# Mutations in a minibinder against a GreA/GreB C-terminal domain protein

The target is the transcription elongation factor GreA/GreB C-terminal domain-containing protein from a Chloroflexota bacterium.

Target sequence: MARRGTSGQPRSHICGGLPVTESKDMVRVGSRVCVNDADGPVEFSIVVPAEADVAEARVSAESPLGRALLGRHVGDEVRYRAPGGVLAVTVVEVHG

Starting binder sequence: SPRARIIKIIKSFKKGRASEALFELMQAMPGMSREEAREFFEELYNQETDPDIKRLIAKILALL

Computed backbone of the complex, before any changes:
Amino acid sequence: MARRGTSGQPRSHICGGLPVTESKDMVRVGSRVCVNDADGPVEFSIVVPAEADVAEARVSAESPLGRALLGRHVGDEVRYRAPGGVLAVTVVEVHG
Amino acid sequence: SPRARIIKIIKSFKKGRASEALFELMQAMPGMSREEAREFFEELYNQETDPDIKRLIAKILALL
């Protein structure tokens, strides 16, 4: 299944089929977000650590990526610390 | 086992299919606690020499 989603179409239905909310929403605990990088889009929910379950796309707000996304908006390029250096994603959709 | 599934996914890695590998690694974790997963992926990261695979592992670690 190499047909992962179309990049470059923010605020559309492409990222996991979520209802489109306009870009005024800020990423917070409880948000479902879609981010994009050179490897393609990834969609997940930001949750409290006790609810984290990566297999169900529930990412802890205290994880490196989760912490970096809190407070961001659609269109932001977000850099985060990872082993080996800094990685980056662009926020393409926020719902909730 | 989750460790065996993770090792198989990494051994099968193809450049250009990083998003598929990422989803497979995410789905291979049931049966590991977050702490167990972090320790295992850190060990794999430190042992790995291929920069594309190291980046894949780093992305998993950033979700934990």
């Amino acid at each position: 299944m190499a047909r992962r989603g179309t990049s470059g179409q923010p605020r559309s239905h492409i990222c996991g089929g979520l209802p489109v909310t306009e870009s005024k929403d800020m990423v917070r605990v409880g948000s479902r977000v879609c981010v994009n990088d050179a490897d393609g889009p990834v969609e997940f929910s930001i949750v409290v650590p006790a609810e984290a379950d990566v297999a169900e796309a529930r990412v802890s707000a205290e994880s490196p990526l989760g912490r970096a996304l809190l407070g961001r908006h659609v269109g932001d390029e977000v850099r985060y610390r990872a082993p080996g250096g800094v990685l980056a994603v662009t926020v393409v959709e926020v719902h909730g | 086992s989750p460790r065996a599934r993770i090792i198989k996914i990494i051994k099968s890695f193809k450049k250009g299919r990083a998003s598929e590998a990422l989803f497979e690694l995410m789905q291979a974790m049931p049966g590991m606690s977050r702490e167990e997963a972090r320790e295992f992926f850190e060990e794999l990261y430190n042992q790995e020499t291929d920069p594309d695979i190291k980046r894949l592992i780093a992305k998993i670690l950033a979700l934990l």

All structures and changes in binding are computed predictions, not measurements.

## 1. Tyr45 and Ala62

With phenylalanine in place of Tyr45 and proline in place of Ala62, the binder ranks lower than the starting design. Phe45 still touches target Pro83 but lacks the hydroxyl that hydrogen-bonds to the backbone of target Pro83 and Gly84. Pro62 keeps the backbone hydrogen bond with target Leu65 and adds nearby contacts. The missing hydroxyl may outweigh these, although proline could also strain the helix.

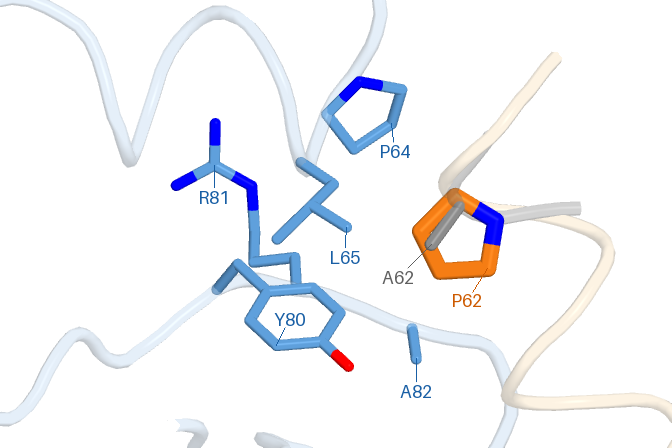
Proline (orange) in place of Ala62 (gray), with target Pro64, Leu65, Tyr80 and Ala82 (blue). In every panel, a dashed line is a polar contact in that particular model; a bond that most other predictions lack is treated as absent in the text.

## 2. Leu22

Proline in place of binder Leu22 weakens the modelled interaction. Leucine only grazes target Val42, and proline only grazes target Val54. The binder shifts, bringing its Phe23 onto the target while its Met29 and Pro30 lose contact, possibly because proline distorts the second helix.

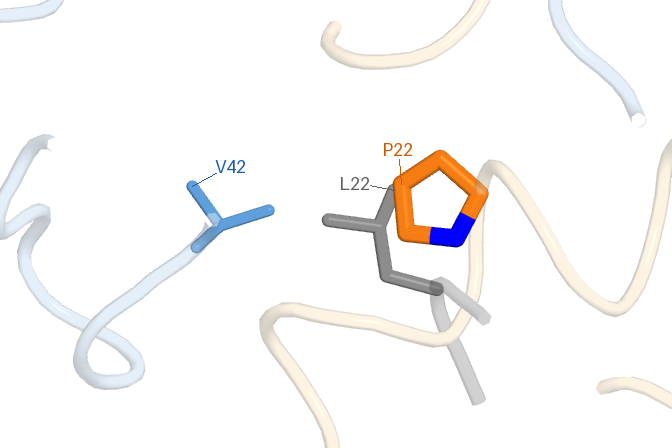
Proline in place of Leu22, with target Val42.

## 3. Leu22 and Ala62

A mutant with glutamate in place of Leu22 and proline in place of Ala62 is predicted to bind far more weakly. Glu22 puts a negative charge near target Asp39, while Pro62 retains alanine's contacts and adds target Ala82. Repulsion is a plausible cause, though neither mutation is tested alone.

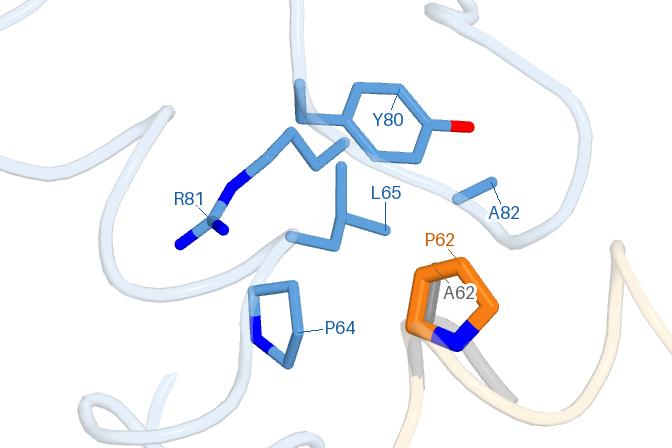
Proline in place of Ala62, beside target Leu65, Tyr80 and Ala82.

## 4. Met26 and Leu63

Phenylalanine in place of Met26, together with tyrosine in place of Leu63, ranks lower. Both rings keep the earlier contacts, with Phe26 also reaching target Ala55 and Tyr63 reaching target Val42, Phe44 and Leu65. However, the binder moves and its Met29 and Pro30 disengage, suggesting that the added bulk fits the original arrangement poorly.

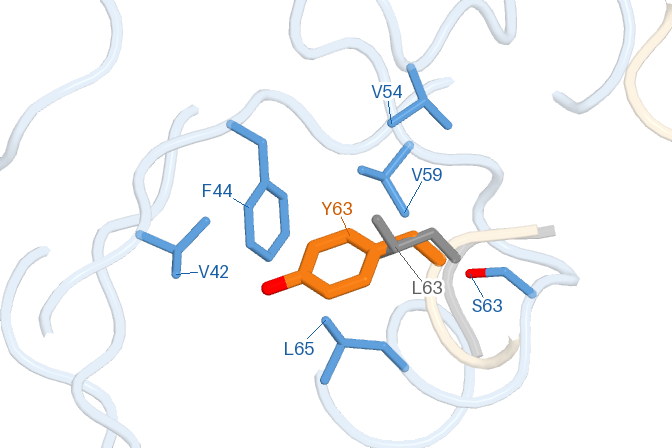
Tyrosine in place of Leu63, among target Val42, Phe44, Val54, Val59 and Leu65.

## 5. Lys59

With valine in place of binder Lys59, the modelled interaction gets weaker. Lysine forms salt bridges with target Asp37 and Asp39, whereas the short, uncharged valine merely brushes target Tyr80 and Leu87. This acidic loop appears to favor a positive partner.

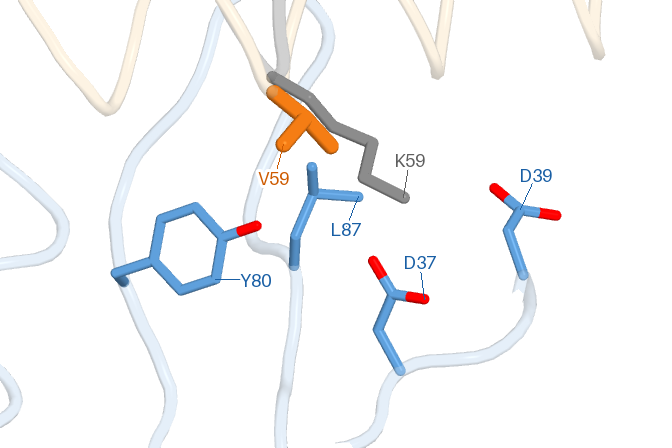
Valine in place of Lys59, with target Asp37, Asp39, Tyr80 and Leu87.

## 6. Ala62

Isoleucine in place of binder Ala62 ranks far lower. Alanine rests against target Tyr80 while its backbone hydrogen-bonds to that of target Leu65. The mutant cannot be placed reliably, so its contacts are unknown, but a bulkier side chain may obstruct this close approach.

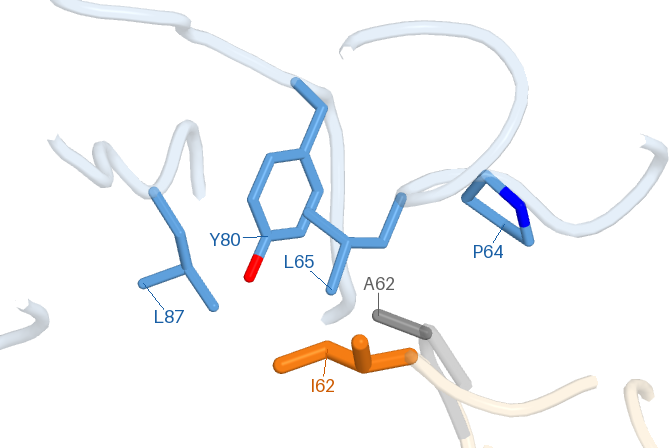
Isoleucine in place of Ala62, with target Pro64, Leu65, Tyr80 and Leu87.

## 7. Met26, Ala58, Leu61 and Ala62

This mutant carries isoleucine in place of Met26, valine in place of Ala58, phenylalanine in place of Leu61 and glycine in place of Ala62, and is predicted to bind much more weakly. The original residues contact target Val54, Pro83, Tyr80 and Leu65. No dependable complex emerges, and no single mutation can be blamed.

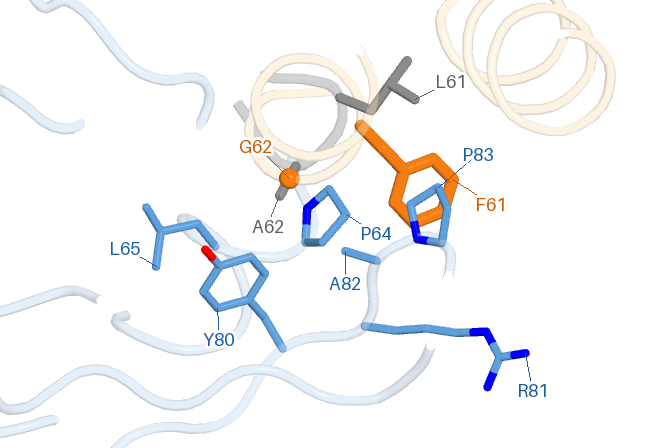
Glycine in place of Ala62 and phenylalanine in place of Leu61, with target Leu65, Tyr80 and Pro83.

## 8. Ala62

Tryptophan in place of binder Ala62 makes the modelled interaction much weaker. As with isoleucine, the binder's position becomes uncertain. The space that alanine occupies beside target Leu65 and Tyr80 is probably too tight for an indole ring.

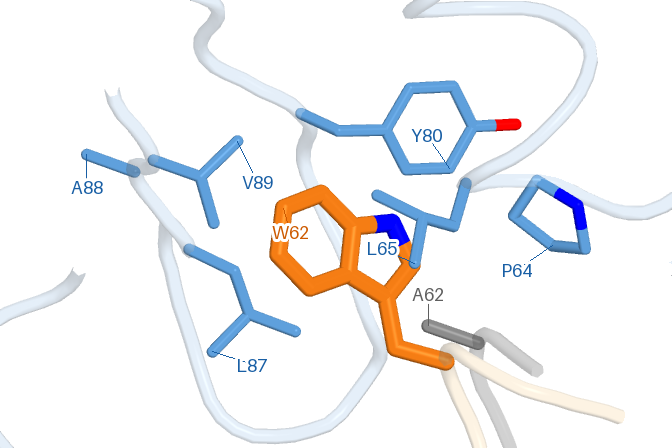
Tryptophan in place of Ala62, with target Pro64, Leu65, Tyr80 and Leu87.

## 9. Ala18

Serine in place of binder Ala18 leaves the ranking essentially unchanged. Either small residue lies against target Asp39, and the hydroxyl adds no evident hydrogen bond. The starting design remains the current lead.

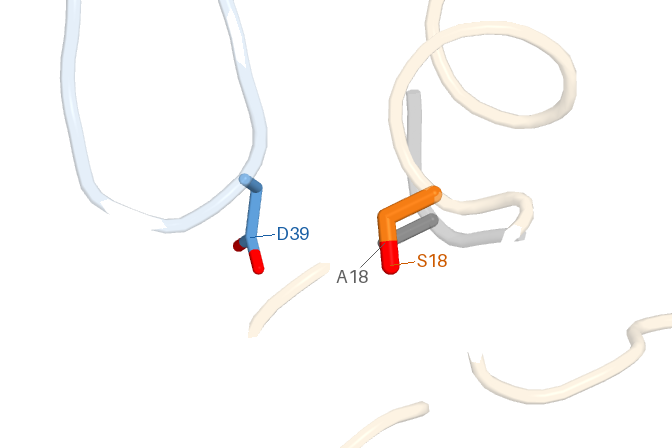
Serine in place of Ala18, beside target Asp39.

## 10. Ser19

With asparagine in place of Ser19, the binder is predicted to bind more tightly. Serine scarcely reaches target Asp39, whereas asparagine rests on it and hydrogen-bonds to the backbone of target Asp39, Gly40 and Pro41. The longer amide side chain seems to bridge the gap to this loop. This mutant becomes the current lead.

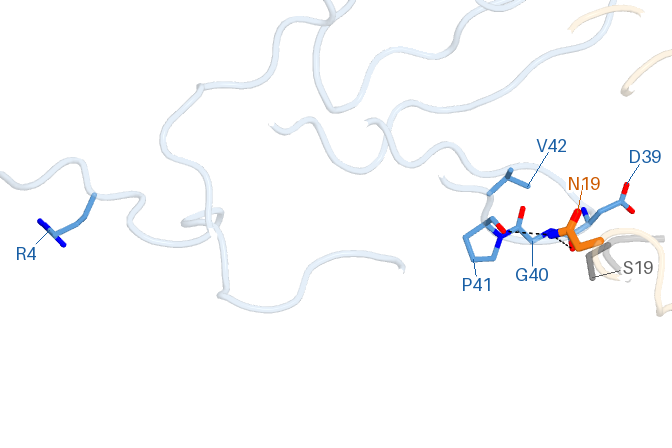
Asparagine in place of Ser19, with target Asp39, Gly40, Pro41 and Val42.

## 11. Pro30 and Ala62

Leucine in place of Pro30 and threonine in place of Ala62 together strengthen the modelled interaction. Leu30 touches target Ala55, as proline does. Thr62 preserves alanine's contacts and adds target Pro64 and Ala82, while binder Asn19 loses its hydrogen bond to target Asp39. The extra packing may help, but the two mutations' effects cannot be separated. Both join Asn19 in the current lead.

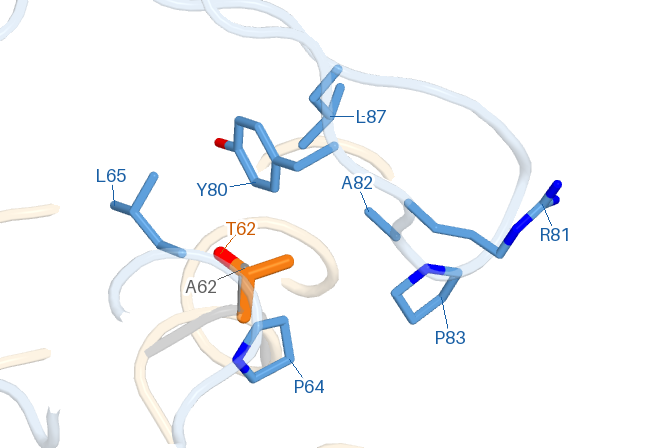
Threonine in place of Ala62, with target Pro64, Leu65, Tyr80 and Ala82.

## 12. Tyr45 and Leu63

The mutant with phenylalanine in place of Tyr45 and glutamine in place of Leu63 ranks lower than the current lead. Phe45 cannot hydrogen-bond to target Gly84, and the polar Gln63 stays against target Val54 and Val59 but loses Leu65. Either loss could matter, even though binder Asn19 regains its bond to target Asp39.

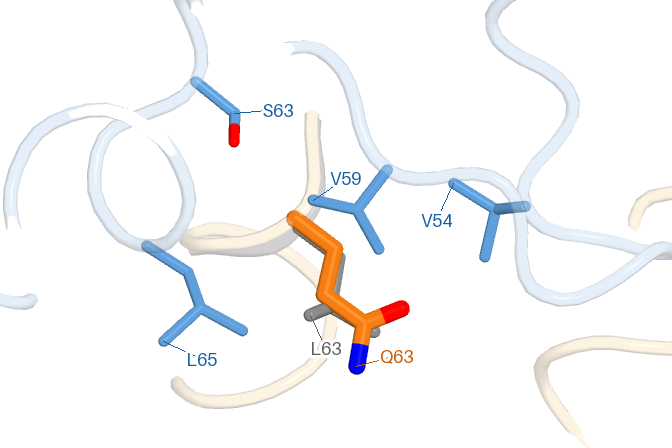
Glutamine in place of Leu63, with target Val54, Val59, Ser63 and Leu65.

## 13. Leu22

Phenylalanine in place of binder Leu22 makes little difference to predicted binding and is not retained. In the current lead, leucine already sits against target Val42, and the ring offers a similar nonpolar contact.

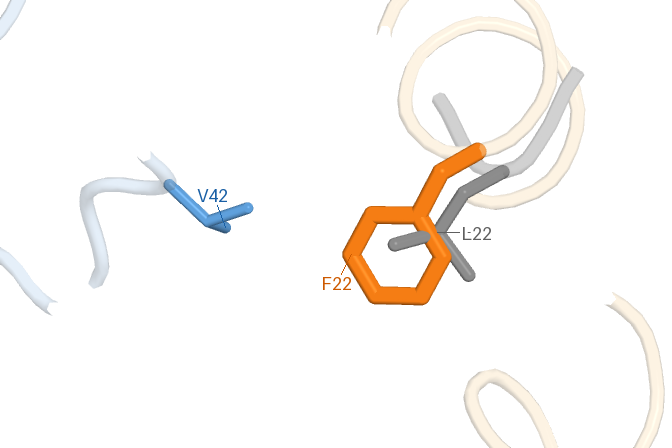
Phenylalanine in place of Leu22, beside target Val42.

## 14. Lys8 and Thr49

With alanine in place of Lys8 and serine in place of Thr49, the binder ranks about the same, and the current lead stands. These positions, in the first helix and a loop respectively, make no consistent target contact before or after mutation.

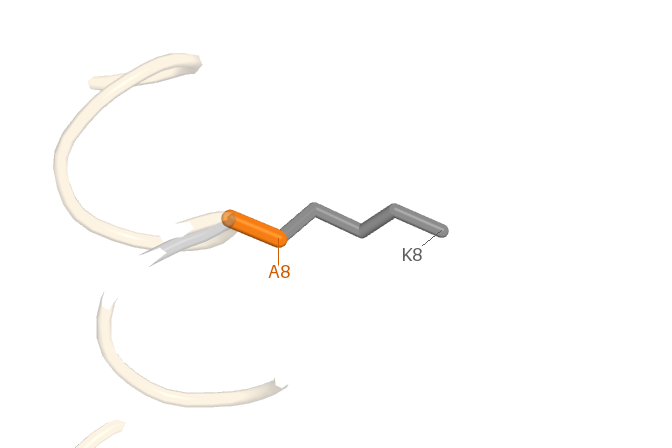
Alanine in place of Lys8, with the earlier binder overlaid on the new pose and no target residue near enough to draw.

## 15. Asn19, Leu30, Arg55 and Leu61

Combining arginine in place of Asn19, arginine in place of Leu30, threonine in place of Arg55 and glycine in place of Leu61 greatly weakens the modelled interaction. The replaced side chains supply a hydrogen bond to target Pro41, a salt bridge with target Asp39 and packing against target Ala55 and Pro83. The mutant has no trustworthy pose, and the individual effects are unresolved.

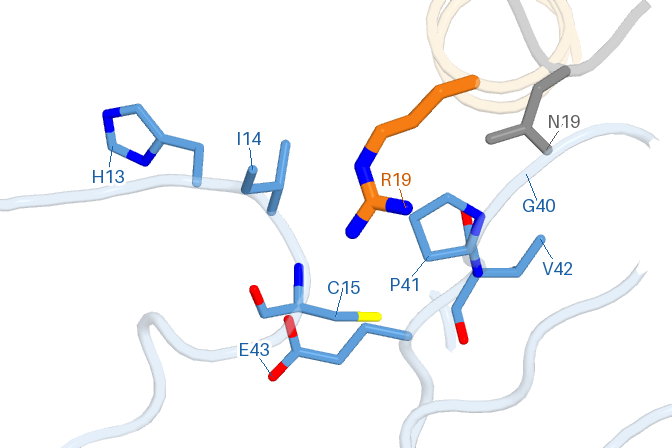
Arginine in place of Asn19, overlaid on the earlier design's pose, with target Gly40, Pro41, Val42 and Glu43.

## 16. Leu30, Tyr45, Leu61 and Leu64

A binder with valine in place of Leu30, glutamate in place of Tyr45, glutamine in place of Leu61 and isoleucine in place of Leu64 is predicted to bind more weakly. Glu45 and Gln61 still meet target Pro83, but the hydrogen bond to target Gly84 disappears. Val30 only skims target Ala55, and binder position 64 stays peripheral. The lost bond and the more polar surroundings of the proline ring may both contribute.

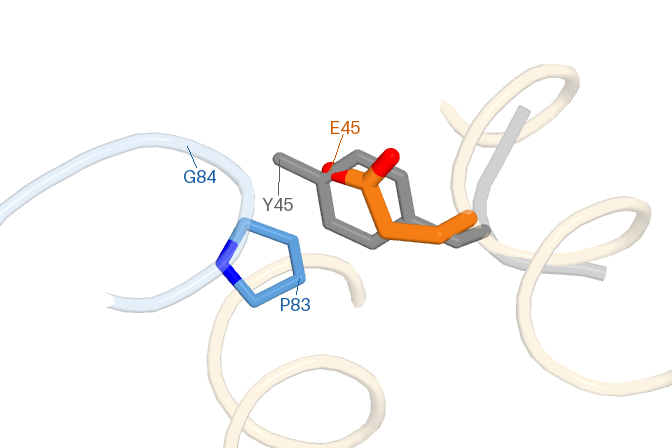
Glutamate in place of Tyr45, with target Pro83 and Gly84.

## 17. Met26, Leu30, Arg55 and Ala58

Glycine in place of Met26, isoleucine in place of Leu30, leucine in place of Arg55 and methionine in place of Ala58 give a mutant that ranks far lower. Binder positions 26 and 30 largely release target Val54, Ala55 and Ala57, and Leu55 cannot form a salt bridge with target Asp39. Binder Asn19 trades its contacts for a hydrogen bond to that aspartate's backbone. Met58 adds packing against target Ala82 and Leu87, apparently too little to compensate.

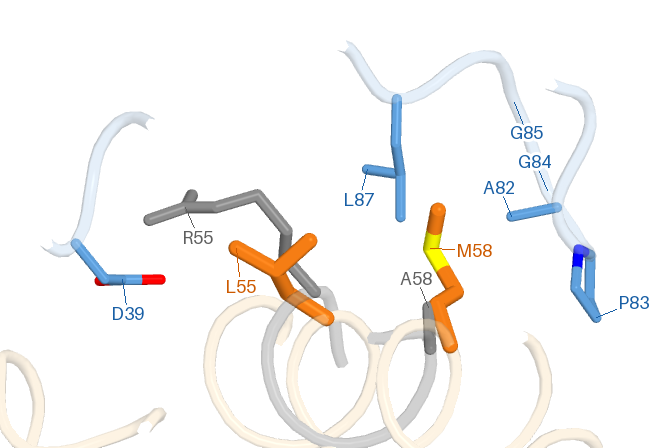
Methionine in place of Ala58 and leucine in place of Arg55, with target Asp39, Ala82, Pro83 and Leu87.

## 18. Leu22, Phe23, Leu30 and Thr62

With phenylalanine in place of Leu22, leucine in place of Phe23, lysine in place of Leu30 and alanine in place of Thr62, the modelled interaction gets stronger. Whereas Phe23 has no lasting contact, Leu23 joins Phe22 against target Val42. Lys30 hardly reaches target Ala55, and Ala62 gives up target Pro64 and Ala82 while keeping Leu65 and Tyr80. Since Phe22 alone is neutral, Leu23 is a plausible contributor, although no mutant isolates it. All four mutations are kept.

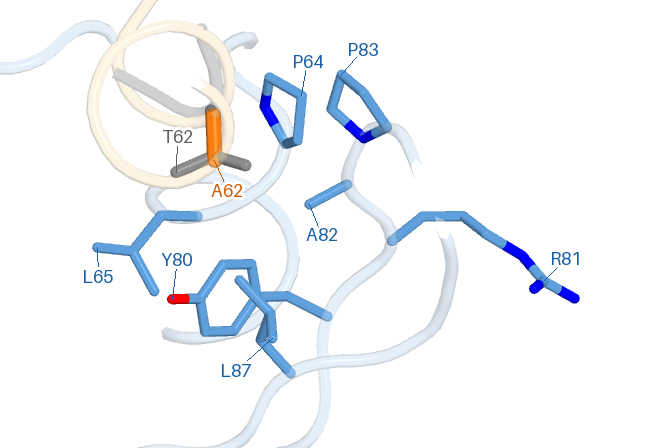
Alanine in place of Thr62, with target Pro64, Leu65, Tyr80 and Ala82.

## The final design and what the predictions favor

Mutant 18 is the best overall, ranking far higher than the start, with a confidently predicted interface. It differs from the starting binder by Asn19, Phe22, Leu23 and Lys30.

Final binder sequence: SPRARIIKIIKSFKKGRANEAFLELMQAMKGMSREEAREFFEELYNQETDPDIKRLIAKILALL

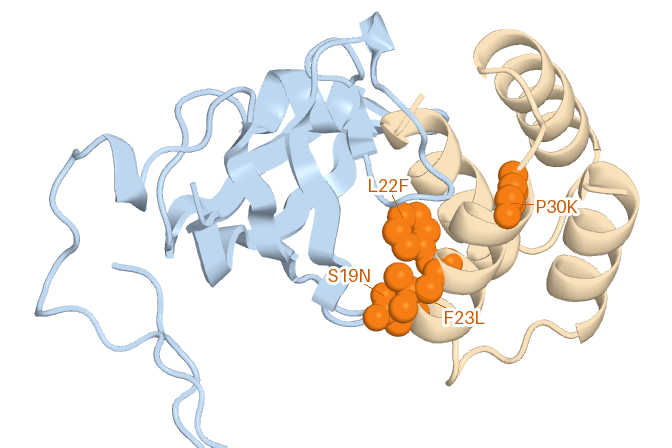
The final complex, with the target pale blue, the binder pale orange and side chains that differ from the start as orange spheres.

At the target's Asp37–Pro41 loop, the predictions favor asparagine at binder position 19 for hydrogen bonding to the backbone, and positive charge at 59 and probably 55. Elsewhere they favor nonpolar packing: binder positions 22 and 23 on target Val42, positions 26, 29 and 63 around target Val54, and positions 58 and 61 on target Pro83. Tyrosine appears preferable at 45, where it covers that proline and bonds to target Gly84, although it is never mutated alone. Position 62 suits a small residue, alanine or threonine, with its backbone bonded to target Leu65.

The predictions disfavor bulky residues at 62, proline at 22 and loss of the charge at 59. Less directly, the combined mutants argue against an acidic residue near target Asp39, paired aromatic rings at 26 and 63, and glycine or polar replacements at 26, 61 and 63.